The target is the U6 snRNA-associated Sm-like protein LSm5, a eukaryotic subunit of the RNA-binding LSm rings.

Target sequence: MTFSNPSTSNPSLLLPFELIDKCIGSKIHIIMKTDREIVGTFLGFDDFVNVVLEDVTEFENTPEGRRITKLDQILLNGNNITMLVPGGQGPEI

The site lies mostly on the target's β-strands, taking in much of the stretches from L43 to D55 and from K70 to N80. The binder is a 92-residue minibinder, which at the outset cannot be placed on the target with confidence.

Starting sequence: EEEAKVEEMVDKMVRKMEKKGKIEDFEINIRIEGLSEKENEELGRKVKKIAKEAGSFSELRSRLIKLILEFLGLIPPGDPWMLIIVFRKLPN

This is the structural model for those sequences.
Amino acid sequence: MTFSNPSTSNPSLLLPFELIDKCIGSKIHIIMKTDREIVGTFLGFDDFVNVVLEDVTEFENTPEGRRITKLDQILLNGNNITMLVPGGQGPEI
Amino acid sequence: EEEAKVEEMVDKMVRKMEKKGKIEDFEINIRIEGLSEKENEELGRKVKKIAKEAGSFSELRSRLIKLILEFLGLIPPGDPWMLIIVFRKLPN
């Protein structure tokens, strides 16, 4: 991981976009602001960090426990995203 | 930009459906987190109507894209949302 390598121009912007762009076609793990996590095949994103995934597994932590939901396709607005983890498999079993 | 991603998602769904059968062989569910429950119920009714009425996958594509963009337009700018598309082939 090269995140510690400083860039002279907008390093945080360059690192997220450059890293995310290289993950197209691969599985990614998204941690959302609402105690939800999503794993799916990353298809792309736009300038507002709206993210498209397919073959998605959603993990939701509720007071009654963890709920797992399968979704075919989602378009997720970037305001929901806390962290993107390339190659992640989501919460372990 | 949202428009292009919506088109890409619907295109992908339509291509997968077309390879596996006819429109009537599938159940299509579309939901947008960020809308009220009443708005999502109306979205669901309109998706079902389009799927029943569409005479081709091209018509299905065009009408679903337009519908989704209309409903996304109801969400205030800056508010979080998530578009969810689920489709499955019905048993024979």

All structures and outcomes here come from comparing computer predictions, and none is measured. Each mutant is made from, and judged against, the baseline, meaning the best design so far. Swaps always refer to binder residues.

## Position 83

Might the L83K mutant be expected to bind the target more poorly?

Yes, poorer binding is expected. The swap puts a charged lysine in place of a nonpolar leucine on the binder's second strand. Neither version docks reliably, so contacts cannot explain the loss.

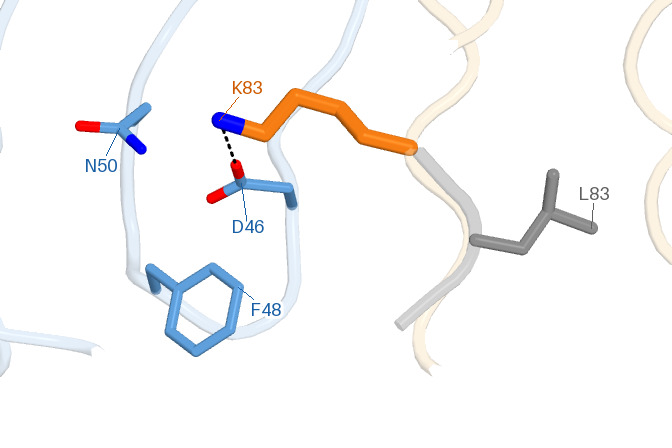
L83K near target D46, F48 and N50, with the old binder laid onto the new pose, the old side chain gray, the new one orange and target residues blue. Here and below, any dashes link polar atoms that lie close in one sampled model; the text goes by what most predictions agree on, which may be fewer bonds.

## Position 85

How is binding affected by I85T?

Negatively, according to the prediction. Threonine keeps isoleucine's branched shape on the second strand but is smaller and more polar. With no dependable pose for either design, the cause remains open.

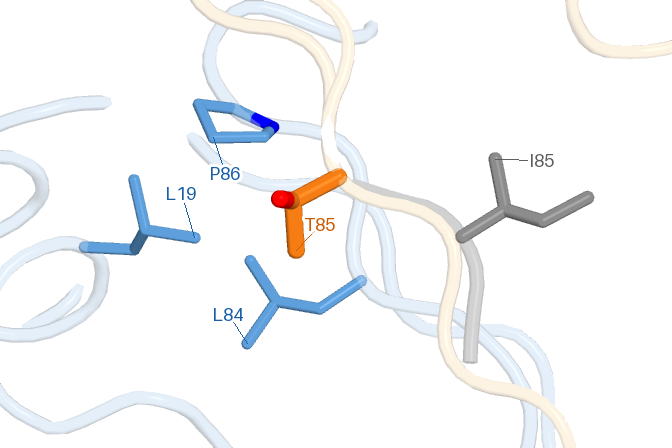
I85T near target L19, L84 and P86, with the old binder laid onto the new pose.

## Position 5

Is K5Q a neutral change as far as binding goes?

No, it is predicted to be detrimental. Glutamine removes a positive charge from the binder's first helix while keeping the position polar. The binder's placement stays uncertain, leaving no contacts to interpret.

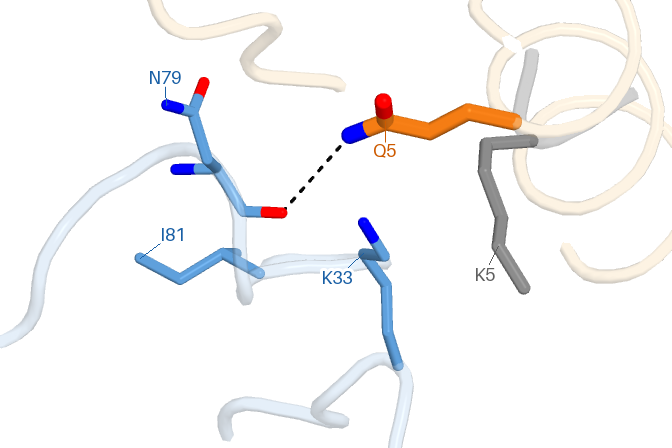
K5Q near target K33, N79 and I81, with the old binder superimposed on the new pose.

## Position 2

How does the E2D mutant compare with the baseline in affinity?

Its predicted affinity falls short. Aspartate retains the negative charge at the start of the first helix on a side chain one carbon shorter. Neither structure is certain enough to show why that matters.

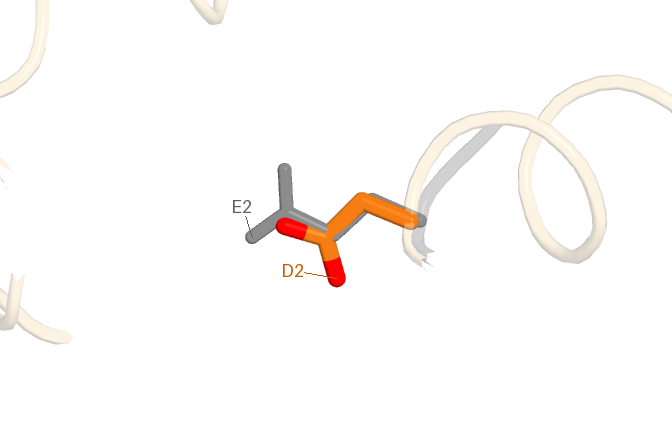
E2D, with the old binder laid onto the new pose and no target residue near enough to draw.

## Positions 5 and 87

Should K5Y/F87R be expected to weaken binding?

Yes, weaker binding is predicted. The first helix gains an aromatic ring, while the second strand trades one for a positive charge. No trustworthy pose emerges, and the loss cannot be assigned to either swap. The starting design remains the baseline.

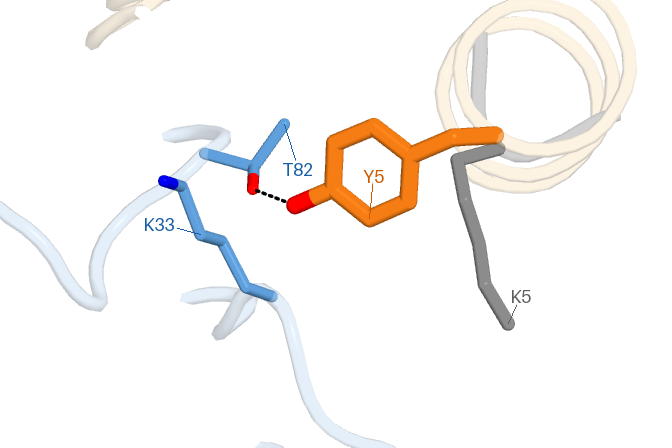
K5Y near target K33 and T82, with the old binder superimposed on the new pose.

## Position 5

What does K5L do to binding?

It improves predicted binding greatly, and this mutant becomes the baseline. Where the lysine version has no settled placement, binder L5 nestles against target F45, D46, N50, V52 and L75. The target's F45, V52 and L75 offer a hydrophobic patch, which probably rewards burying a leucine. That would also explain why merely removing the charge with glutamine does not help.

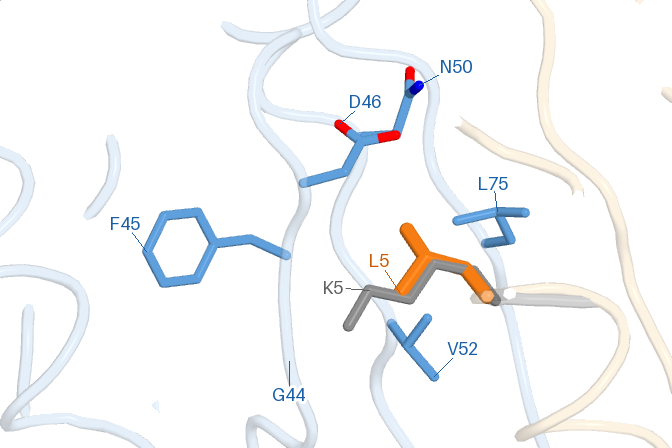
K5L among target F45, D46, N50, V52 and L75.

## Position 12

Is K12Y neutral for binding?

No, it is computed to be highly detrimental. In the baseline, K12 on the binder's first helix forms a salt bridge with target E54. With tyrosine, the binder no longer docks convincingly. Losing the charge pair is a plausible cause, though the ring's bulk may contribute.

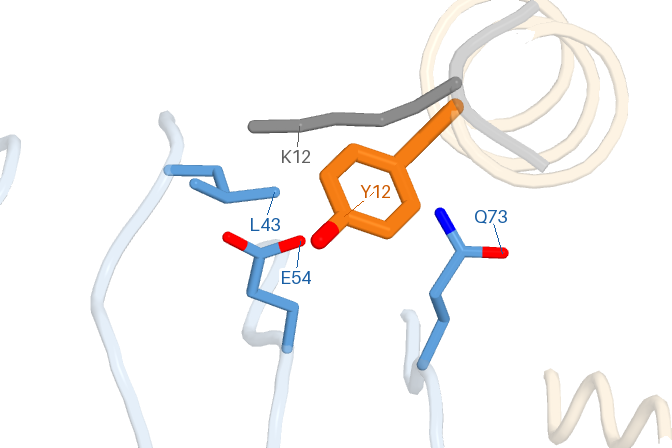
K12Y near target L43, E54 and Q73, with the mutant laid onto the earlier design's pose.

## Position 16

How does K16E measure up to the baseline in affinity?

It falls far short in the prediction. Binder K16, one helical turn beyond K12, also pairs with target E54. Glutamate would set one negative charge against another, and that repulsion may be why the mutant has no reliable pose.

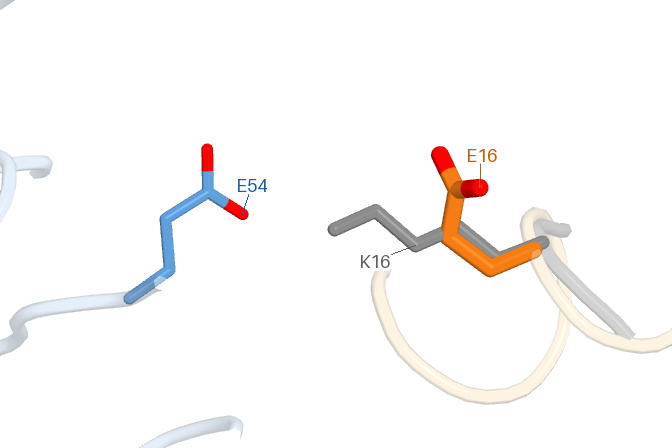
K16E near target E54, with the mutant laid onto the earlier design's pose.

## Position 9

Might the M9T mutant bind less well?

Yes, it is expected to. From the first helix, binder M9 lies against target V52, Q73, I74 and L75. Threonine keeps a hydrogen bond involving the backbone with target Q73 but loses the packing, presumably because it is too short. Binder K12 also loses its salt bridge to target E54, while binder K16 gains one to target D55.

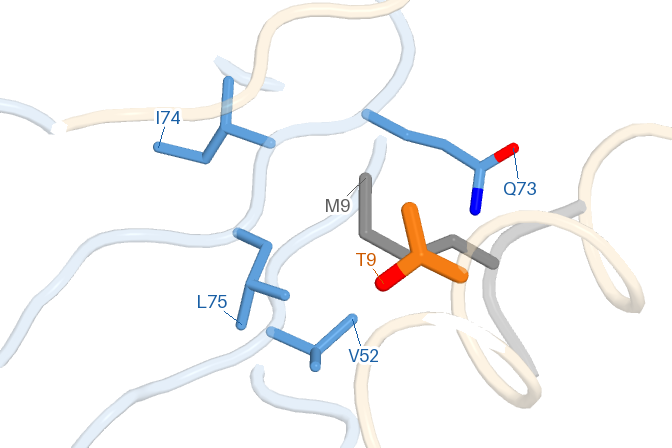
M9T beside target V52, Q73, I74 and L75.

## Positions 82 and 87

How is binding affected by M82E/F87L?

Negatively, as modelled. On the second strand, binder M82 rests against target M32, I74 and L76. Glutamate gives up the M32 contact and pairs with target R36, but sits near the like charge of target E58. Binder E33 loses those same two charge interactions, so the salt bridge seems merely to change hands.

Binder L87 keeps the backbone hydrogen bond to target D72 without phenylalanine's packing, and binder I84 gains contact with target I74. Neither swap can be blamed alone.

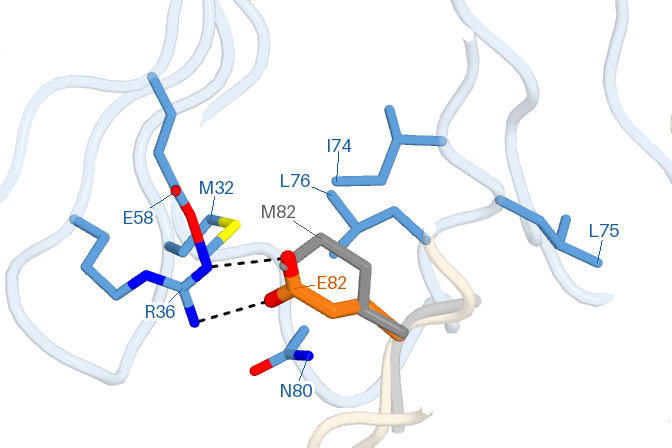
M82E among target M32, R36, E58, I74 and L76.

## Position 83

Does L83P leave binding unchanged?

No, it is predicted to be severely detrimental. Binder L83 meets target L75 through both its side chain and a hydrogen bond between their backbones. Proline lacks a backbone NH and fits β-strands poorly, so it probably disrupts the strand pairing. The mutant cannot be placed with any certainty.

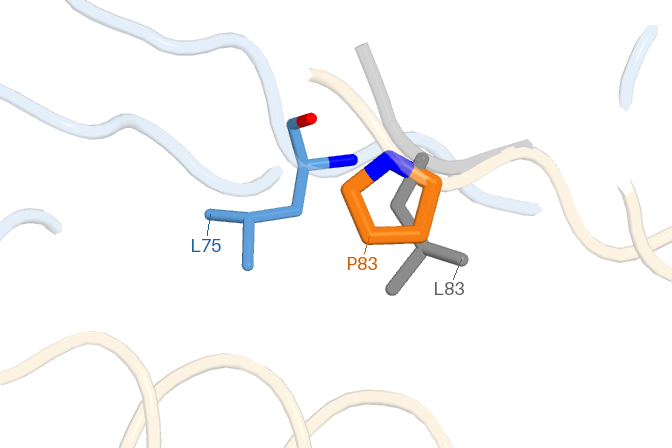
L83P near target L75, with the mutant superimposed on the earlier design's pose.

## Position 87

How does F87H compare with the baseline in affinity?

The two match closely in the prediction, and the swap is not carried forward. Histidine preserves the backbone hydrogen bond to target D72 and replaces phenylalanine's packing on that residue with another hydrogen bond. The exchange appears roughly even, suggesting that this end of the strand tolerates a polar ring.

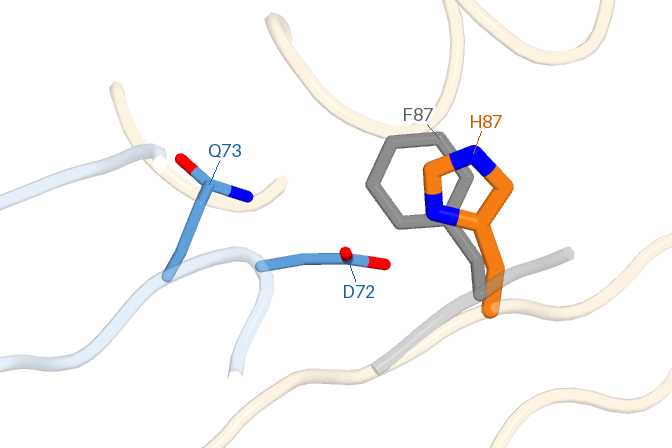
F87H beside target D72 and Q73.

## Position 12

Might the K12R mutant be expected to bind more poorly?

No, it is predicted to bind better, and K12R joins K5L in the baseline. Arginine maintains the salt bridge with target E54 and also leans on target L43. Its longer side chain likely adds contact while preserving the positive charge that tyrosine lacks.

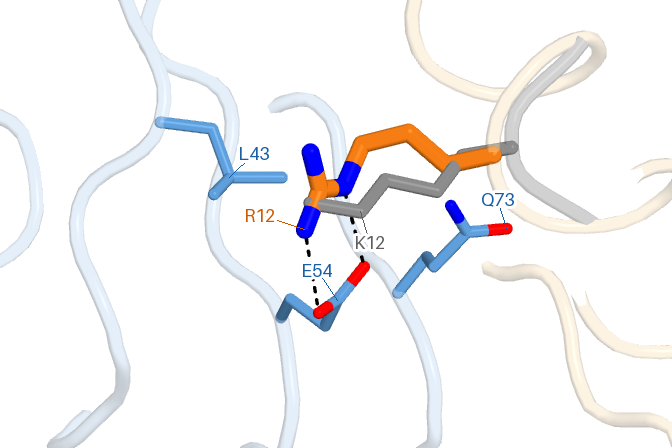
K12R beside target L43, E54 and Q73.

## Positions 13 and 82

What effect does M13L/M82E have on binding?

The computed effect is negative. Position 13, on the binder's first helix, only grazes target Q73 with either side chain. At binder position 82, glutamate keeps contact with target L76, loses target I74 and again takes over the salt bridge to target R36 from binder E33. New contacts from binder K16 to target D55 and binder I84 to target I74 evidently do not compensate. Both mutants containing M82E fare worse, which casts suspicion on it, but neither isolates it.

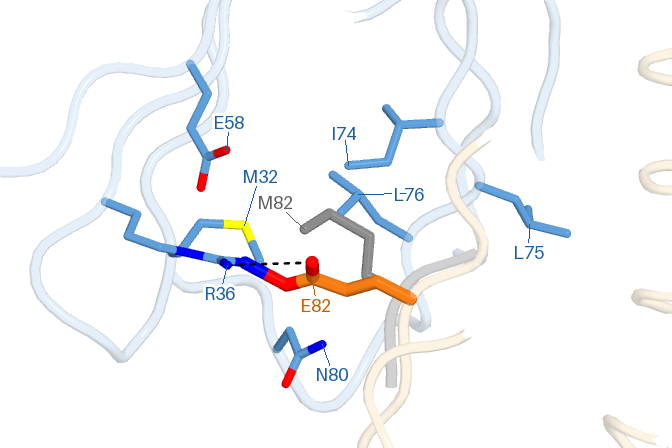
M82E, from the M13L/M82E mutant, among target R36, E58, I74 and L76.

## Positions 5 and 83

Is L5H/L83V a neutral change for binding?

No, a large loss is predicted. Binder V83 retains leucine's backbone hydrogen bond and packing with target L75. Binder H5 still occupies the hydrophobic patch but no longer reaches target N50. Elsewhere, binder M9 loses touch with target V52, and binder K16 gains a salt bridge to target D55. A polar ring may suit the patch poorly, although the shorter valine could share responsibility.

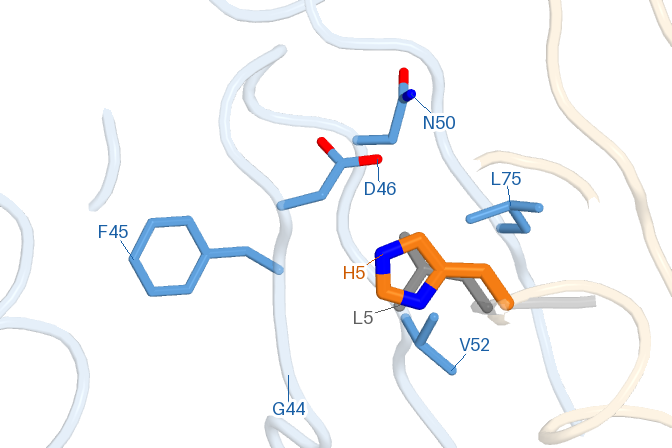
L5H among target F45, D46, N50, V52 and L75.

## Positions 1 and 86

Where does E1S/V86N stand against the baseline in affinity?

It is predicted to outperform the baseline, and both swaps are carried forward. At the binder's N-terminus, E1 has a backbone hydrogen bond to target D46, whereas serine only brushes that residue. On the second strand, N86 keeps valine's contact with target L71 and adds a hydrogen bond to the backbone of target D72. The gain could reflect that bond, the removal of a negative charge near target D46, or both.

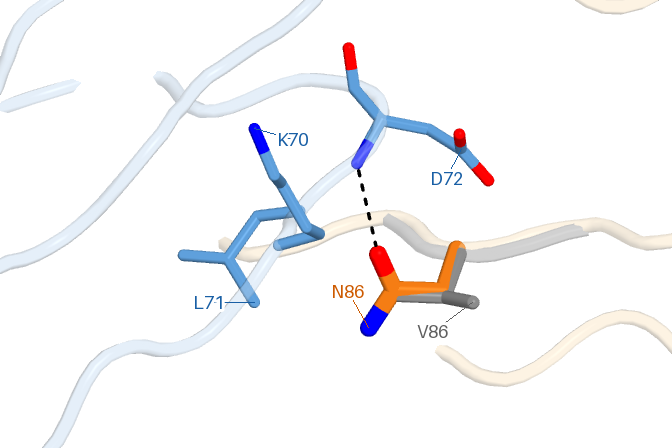
V86N beside target K70, L71 and D72.

## Position 16

Would K16Q be expected to weaken binding?

No, predicted binding is similar, and the baseline keeps its lysine. Glutamine replaces the salt bridge to target E54 with a hydrogen bond. Taken with K16E, this suggests that a neutral polar partner suffices here, while a negative one is costly.

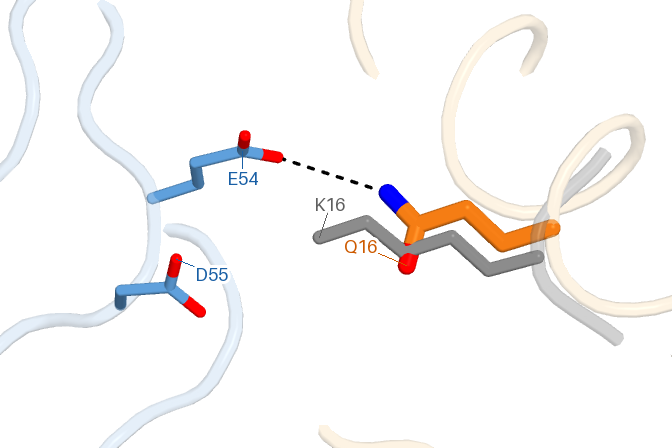
K16Q beside target E54 and D55.

## What the predictions favor

The best design overall carries E1S/K5L/K12R/V86N. It has a confidently modelled interface and is predicted to bind far better than the starting design.

Final sequence: SEEALVEEMVDRMVRKMEKKGKIEDFEINIRIEGLSEKENEELGRKVKKIAKEAGSFSELRSRLIKLILEFLGLIPPGDPWMLIINFRKLPN

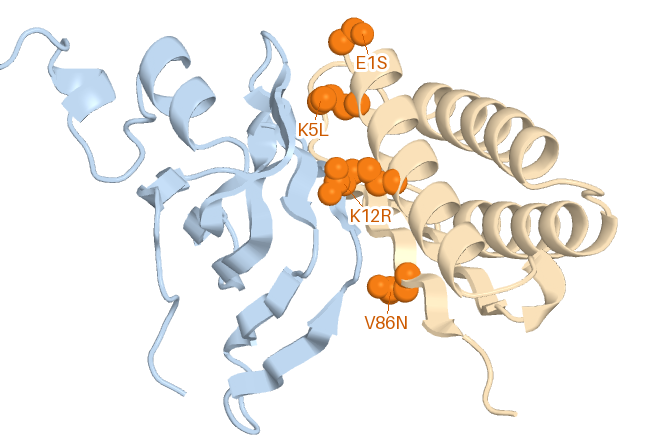
The final complex, with the target pale blue, the binder pale orange and side chains that differ from the start shown as orange spheres.

The predictions favor a binder that holds LSm5 with a helix and a paired strand. On the helix, they prefer leucine at position 5 and a long nonpolar side chain such as methionine at 9, together covering the patch around target F45, V52 and L75. Facing target E54, binder position 12 does best with arginine, while 16 accepts lysine or glutamine.

Along the second strand and the loop before it, binder W81, L83 and I85 pair backbone to backbone with target N77, L75 and Q73, respectively. Nonpolar side chains appear preferable at binder positions 82, 83 and 85, though the evidence comes largely from paired swaps or uncertain poses. Near target D72 there is room for polarity, with asparagine at binder position 86 and either phenylalanine or histidine at 87.

The predictions argue against polar or charged residues at binder position 5, a short polar one at 9, tyrosine at 12, a negative charge at 16 and possibly 82, and proline at 83 in the paired strand.